Substitutions in a minibinder against a BFN domain

An arginine stands on a strand of the BFN domain-containing protein from Phycisphaerae, offering a binder both a positive charge and a long side chain to lean against. The site around it includes exposed backbone available for strand pairing and a helix bearing a glutamate and a methionine. We will follow a 75-residue minibinder as it was altered against this surface.

The target sequence was: MQIQMELARILISETEDTHYLELREVEPASGEPRKFPILIGFNEAAAIERRLMGQVPPRPQTHELLASVVEELGYELERVEISDLSDHTFFAKLHLRSISDENDVREVDSRPSDAIALGVANSVPIYVAEAVLDEVCRTP

The starting binder was: SSILEKLGFEIVPDFDYSKHYIPPEPGMLVARIPLSRKNIRLAKNINDYLDDSLELKAILIDIEDGFVRLILKIQ

Predicted structure:
Amino acid sequence: MQIQMELARILISETEDTHYLELREVEPASGEPRKFPILIGFNEAAAIERRLMGQVPPRPQTHELLASVVEELGYELERVEISDLSDHTFFAKLHLRSISDENDVREVDSRPSDAIALGVANSVPIYVAEAVLDEVCRTP
Amino acid sequence: SSILEKLGFEIVPDFDYSKHYIPPEPGMLVARIPLSRKNIRLAKNINDYLDDSLELKAILIDIEDGFVRLILKIQ
């Protein structure tokens, strides 16, 4: 089962090289929305910020270039999935669908930060596997 | 009125640090400003404005719910 989440927060430390994104439940089953942080790097935080704010750099940077390649190949990013948590590492998948053939779908392995950076410019929905959400919320 | 308020920040006096996964420490202060490209840039450079007259430094920049929030600490 997958739970729909949204990018709720970007937190940047000025004293350490530590940055977070935070995902929050869109429609919690009960009570407060569940949420959890994912540790990310500076370049990934910058890409998310830039793309979230709709900034268009003078030359395509890595995440803009990757989005363009996907589009030029005739696919669109349908959804982002945070699919697994293993040994303190989160795994994500890009779910791509061909624009010309709705039955042509591809799953591409990704870091969560890259998948979210790709998706935020077009408000692509984010899903988290329930097992992952249960694991990160088990310990307060 | 502080330099933060003169730059357009609003002080957040009852900020719930634990709800935001920020360990509270003595001397902490929270300020926020509406999210914009200008205000993100201002927030990223805020310590340059603070160093001349105060021992207060921004230690976290937190973008949430249409605001840029600074968590600052007295040094």

Every structure here, and every gain, loss or lack of change, was estimated by computation rather than measured.

At the start, the binder's second strand and the following loop lay along the target, with backbone hydrogen bonds joining binder I59, I61 and I63 to target E14, I12 and I10, respectively. Our arginine, target R9, formed salt bridges with binder D62 and E64. The binder's second helix brought R37, I40 and K44 to the region of target E49 and M53. Each step changed the best binder so far, which I will call the incumbent.

The first step was L35→I, and predicted affinity fell. In this binder loop, leucine had rested against target M53, whereas isoleucine found no lasting contact. Moving the branch closer to the backbone may have spoiled the fit, and the starting design stayed.

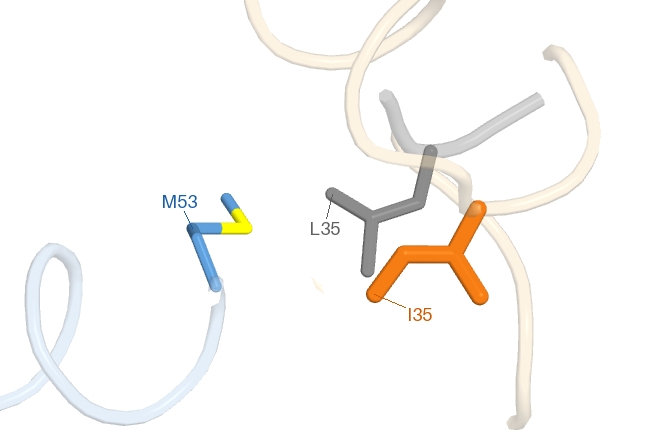
L35→I near target M53, with the old side chain in gray, the new one in orange and the target in blue. Each close-up shows one of several predicted models, with close polar atoms joined by dashes; the text counts only contacts that most of the models share.

Next came L35→V together with R37→K, which left predicted affinity about where it was. Valine kept the contact with target M53, so early branching alone cannot explain the isoleucine result. Lysine gave up the arginine's hydrogen bonds to the backbone of target M53 and G54 and only grazed Q55. Those bonds seemed dispensable in this pairing, but neither substitution was kept.

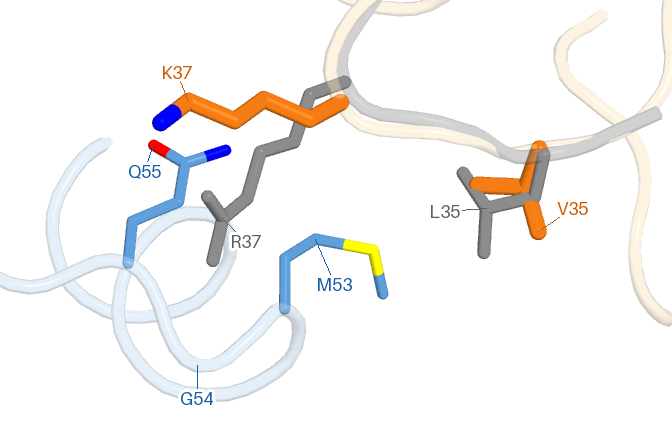
L35→V and R37→K beside target M53, G54 and Q55.

With E25→I, the modelled interaction became much stronger. Neither residue at this loop position made a steady contact with the target, so local contacts do not explain the gain. The binder did, however, move. Its H20 exchanged a backbone hydrogen bond to target R9 for a side-chain bond and packing, and its Y21 gained a hydrogen bond to target E22.

Meanwhile binder I59 left target E14 and T15, and the strand pairing slid by two residues: binder I59, I61 and I63 now faced target I12, I10 and A8. Such an alignment of strands is called a register. This design became the incumbent, and I25 was carried forward.

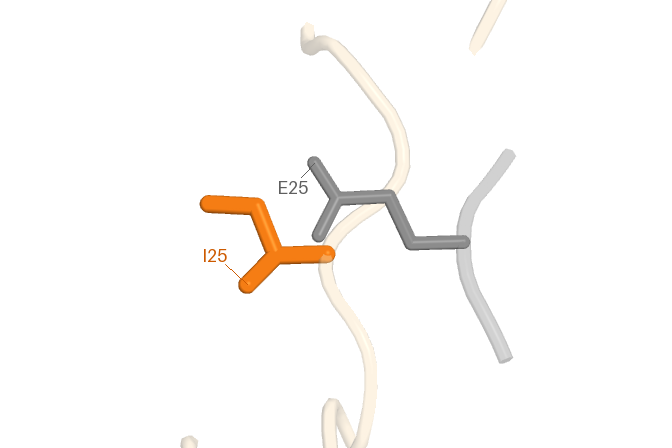
E25→I, with no target residue near enough to be drawn.

The substitution E55→Q, in the binder's second strand, was predicted to destabilize the complex greatly. The glutamate had only brushed target T15, and glutamine had no stable partner. The binder shifted, with I59 returning to target E14 and L56 losing its contact there. So faint an original contact hardly explains the loss, though the glutamate may have indirectly favored the newer register. E55 was retained.

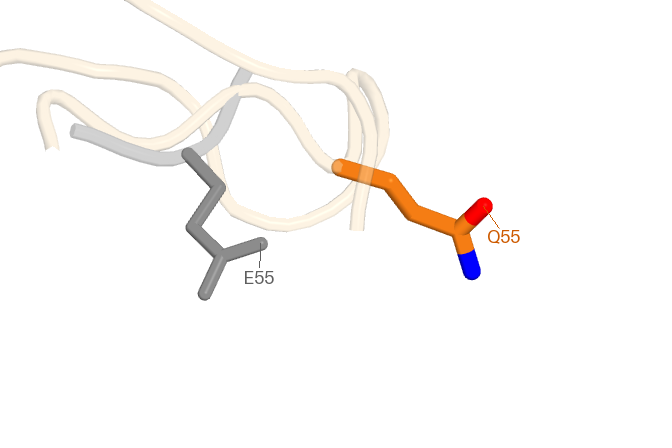
E55→Q, with the old binder laid onto the new pose and no target residue near enough to be drawn.

Further along that strand, I61→L made little difference to the modelled interaction. Leucine preserved the backbone bond to target I10 and the packing against E49, and added packing against I10. Binder I63 also gained contact with target I10, and binder D65 a salt bridge to target R9. The extra contacts brought no clear advantage, and the incumbent stood.

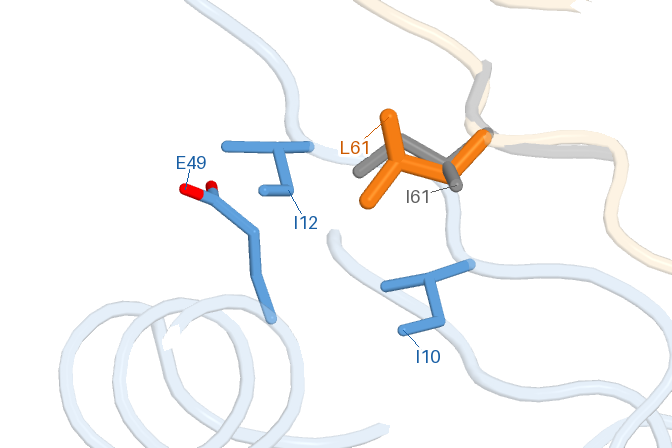
I61→L among target I10, I12 and E49.

After E64→R, the binder was far less likely to bind, by the model. In the incumbent, this loop glutamate paired its backbone with target A8 and formed salt bridges with target R9, R24 and K35, despite the like charge of E22 nearby. The arginine variant could not be placed reliably on the target. Putting a positive charge into that basic cluster probably turned attraction into repulsion, and the substitution was dropped.

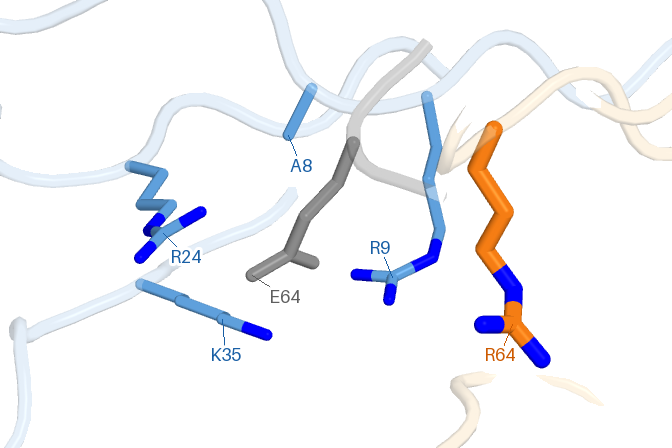
E64→R laid onto the earlier design's pose, with target A8, R9, R24 and K35.

The following step combined R37→I and K44→H in the binder's second helix, and predicted affinity fell sharply. Isoleucine still touched target M53 and added Q55, while histidine replaced the salt bridge to target E49 with a hydrogen bond. Binder I59 slipped back to target E14, and binder Y21 lost its hydrogen bond to target E22. We cannot assign the loss to either substitution alone, and both were discarded.

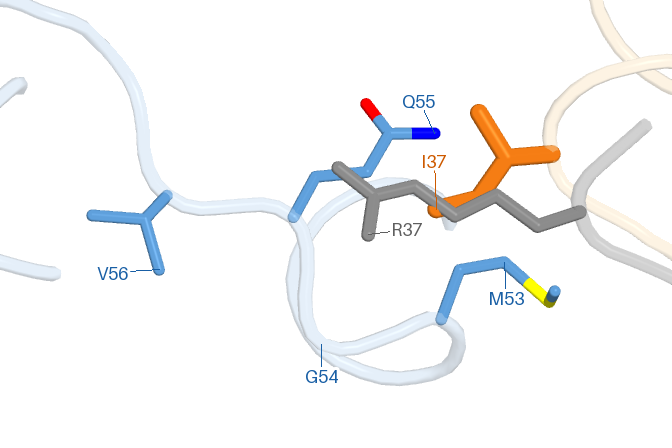
R37→I beside target M53, G54, Q55 and V56.

L56→Q left the predicted stability of the complex essentially unchanged. Both side chains at this strand position lay against target E14, although binder A58 lost its contact with target L11. A hydrophobic residue was apparently not required here. The incumbent kept its leucine.

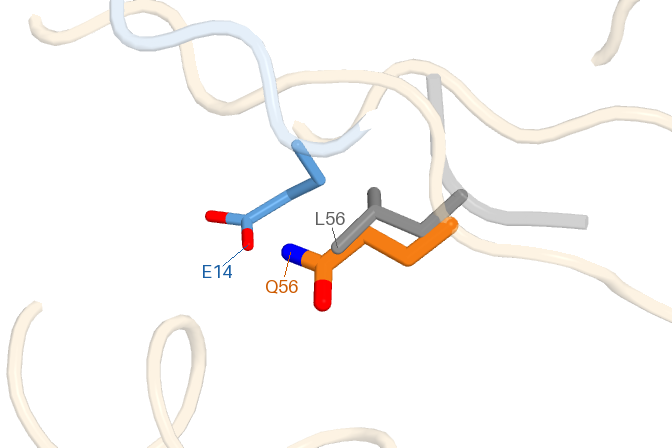
L56→Q next to target E14.

Then came D62→E, and the modelled interaction grew much weaker. The aspartate, at the end of the binder's second strand, had both packed against target R9 and formed a salt bridge with it. With glutamate, no trustworthy arrangement of the complex emerged. Notice that the charge was the same and only a methylene group was added, which suggests that reach and geometry mattered here. D62 stayed.

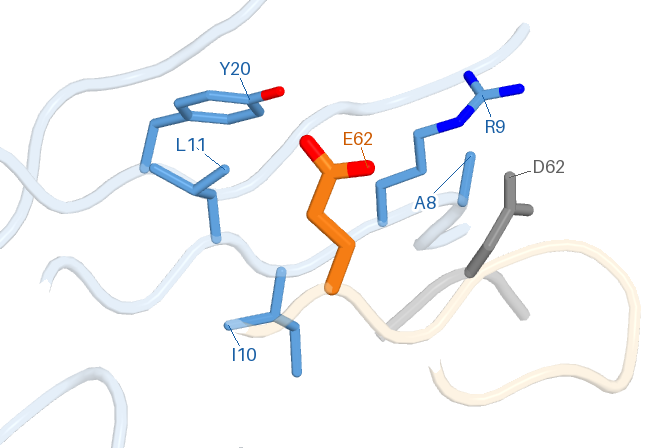
D62→E laid onto the earlier design's pose, with target A8, R9, I10, L11 and Y20.

When S2→N was paired with R37→P, predicted affinity held roughly level. Position 2, near the binder's amino terminus, had no persistent target contact in either form. Proline kept the packing against target M53, while binder H20 lost its packing against target R9. Proline often disrupts helices, but it may have been tolerated because this position lies near the start of one. Neither substitution was adopted.

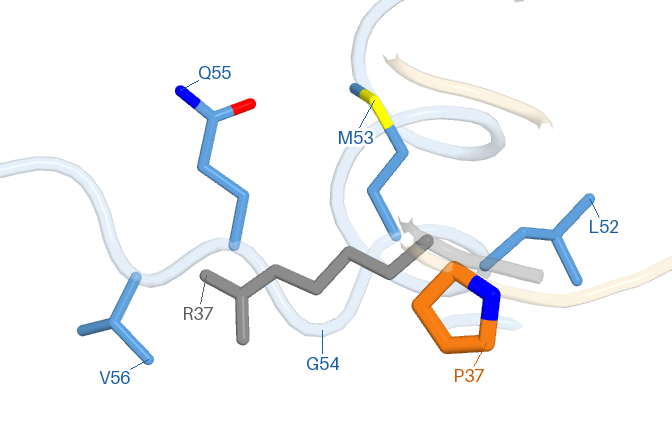
R37→P beside target L52, M53, G54, Q55 and V56.

At the same position, R37→Y was about as likely to bind as the incumbent, by the model. Tyrosine lay against target M53, as arginine had, and also reached Q55. This part of the target seemed to accommodate quite different shapes without rewarding the aromatic ring, and R37 remained.

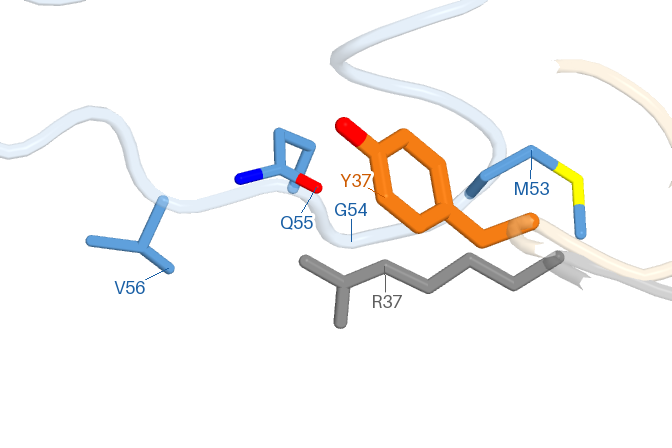
R37→Y beside target M53, G54, Q55 and V56.

E64→Q brought a large fall in predicted affinity. Glutamine is close to glutamate in size but has no charge, and it merely packed against target R9. The salt bridges to the basic cluster and the backbone bond to target A8 were gone, and binder I59 returned to target E14. Taken with the arginine result, this pointed to a need for negative charge at position 64, where glutamate was kept.

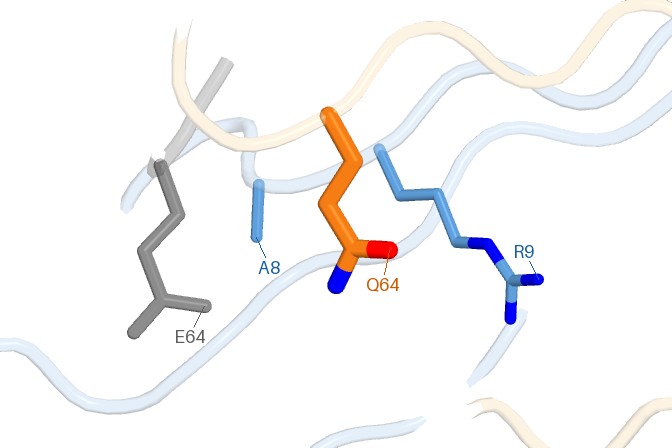
E64→Q near target A8 and R9, with the old binder laid onto the new pose.

The substitution E55→D greatly weakened the modelled interaction. The shorter side chain lost the light touch on target T15, binder I59 again paired with target E14, and binder Y21 came away from target E22. Neither keeping the charge with aspartate nor keeping the length with glutamine had sufficed. Both properties may have mattered, though the contacts do not show why, and the incumbent was unchanged.

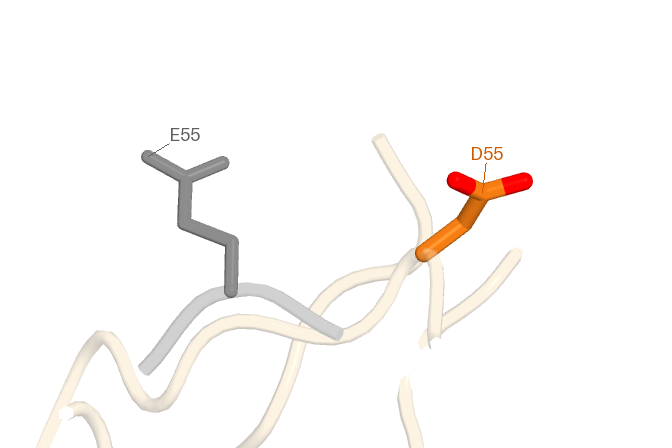
E55→D, with the old binder laid onto the new pose and no target residue close enough to appear.

R37→K with I40→M had no appreciable effect on predicted affinity. Lysine maintained the contact with target M53. Methionine, about a helical turn away, also stayed against M53 but traded target E49 for L52. One hydrophobic side chain seemed to serve about as well as the other, and the pair was not carried forward.

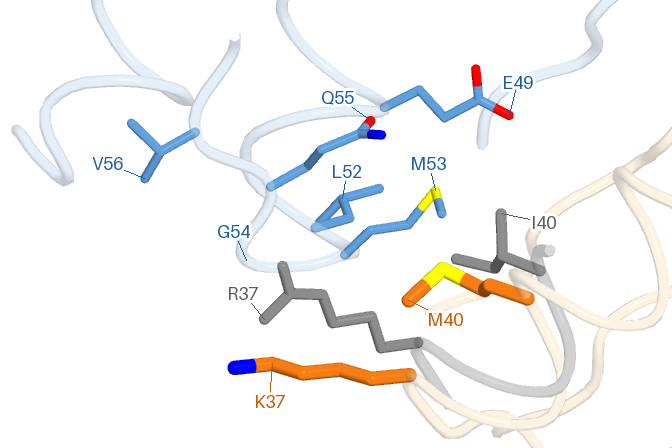
R37→K and I40→M facing target E49, L52, M53 and the adjoining G54, Q55 and V56.

Another step joined K44→A to I63→K, and the complex was predicted to be about as stable as before. Alanine lost the salt bridge to target E49 and only skimmed the helix. In the binder's loop, lysine kept the backbone bond to target A8 but lost the packing against target L7, A8 and L52. A new hydrogen bond from binder R41 to the backbone of target M53 may have compensated, or the lost contacts may have contributed little. The incumbent held.

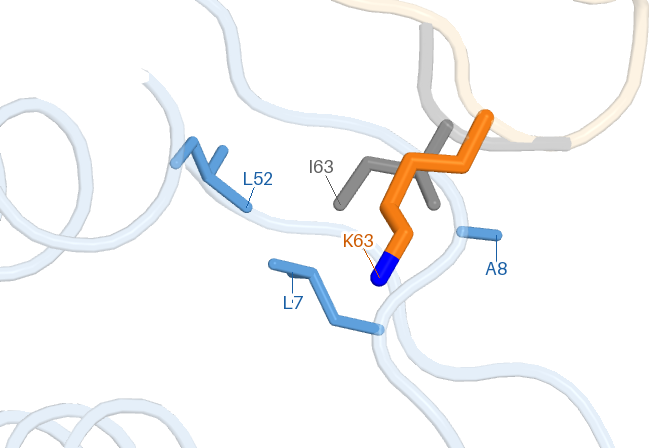
I63→K near target L7, A8 and L52.

I59→K, within the paired strand, was predicted to destabilize the complex severely. Isoleucine had bonded through its backbone to target I12. Lysine instead paired with target E14, formed a salt bridge to it and made a backbone hydrogen bond to T15, while binder I61 moved back to target I12. These attractive local contacts came with the starting register, which probably cost more than they supplied. The lysine was rejected.

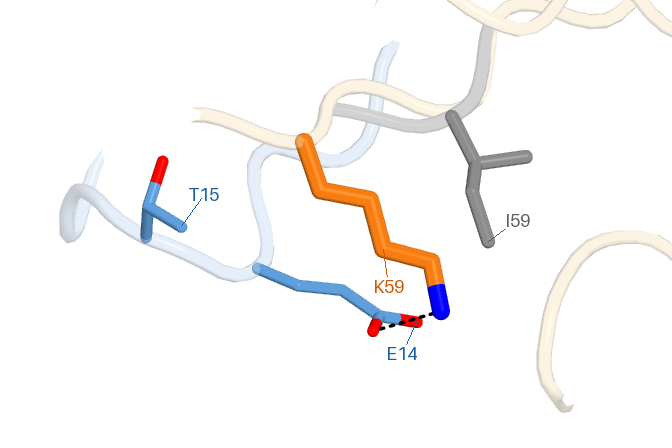
I59→K near target E14 and T15, with the old binder laid onto the new pose.

With A58→S and I59→R together, predicted affinity rose. Serine lay against target L11, as alanine had. Arginine preserved the backbone bond to target I12, packed against that residue, and formed salt bridges with target E14 and E49. Elsewhere, binder K44 lost its own bridge to E49, and binder H20 lost a hydrogen bond to target R9.

Arginine's longer reach and broad guanidinium group may have let it engage these acids without the change of register seen with lysine. Serine was never tested separately, however, so the credit belongs to the pair. Both entered the new incumbent.

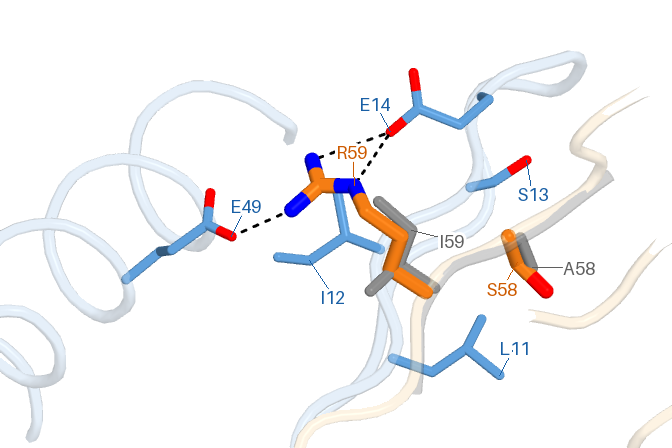
A58→S and I59→R with target L11, I12, S13, E14 and E49.

That design, carrying E25→I, A58→S and I59→R, was the best overall. Its interface was modelled with confidence, and its predicted affinity was far above that of the start.

Its sequence was: SSILEKLGFEIVPDFDYSKHYIPPIPGMLVARIPLSRKNIRLAKNINDYLDDSLELKSRLIDIEDGFVRLILKIQ

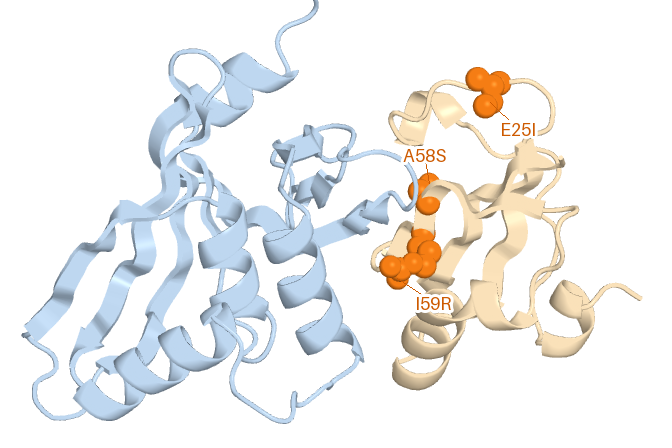
The whole final complex, with the target in pale blue, the binder in pale orange and the side chains that differ from the start as orange spheres.

So what does this target want from a binder? The predictions favored a strand in a particular register, with the backbones of binder K57, R59, I61 and I63 paired to target E14, I12, I10 and A8. At one end they favored a short acid, D62, against target R9, and a negatively charged E64 among target R9, R24 and K35. Toward the other they favored R59, accompanied by S58, reaching target E14 and E49. Binder H20 and Y21 supported this arrangement near target R9 and E22, as did a hydrophobic residue at position 40 against target L52 and M53. Binder I25 and E55 were also preferred, for reasons their contacts left unexplained.

Binder positions 37, 56, 61 and 63 offered some freedom, although isoleucine at 37 combined with histidine at 44 fared badly. What the predictions argued against was neutralizing or reversing the charge at 64, lengthening the acid at 62, replacing E55, or introducing isoleucine at 35 or lysine alone at 59. Most of the large predicted losses came with a slide back toward the starting register, so a promising new contact is best judged alongside what happens to the whole strand.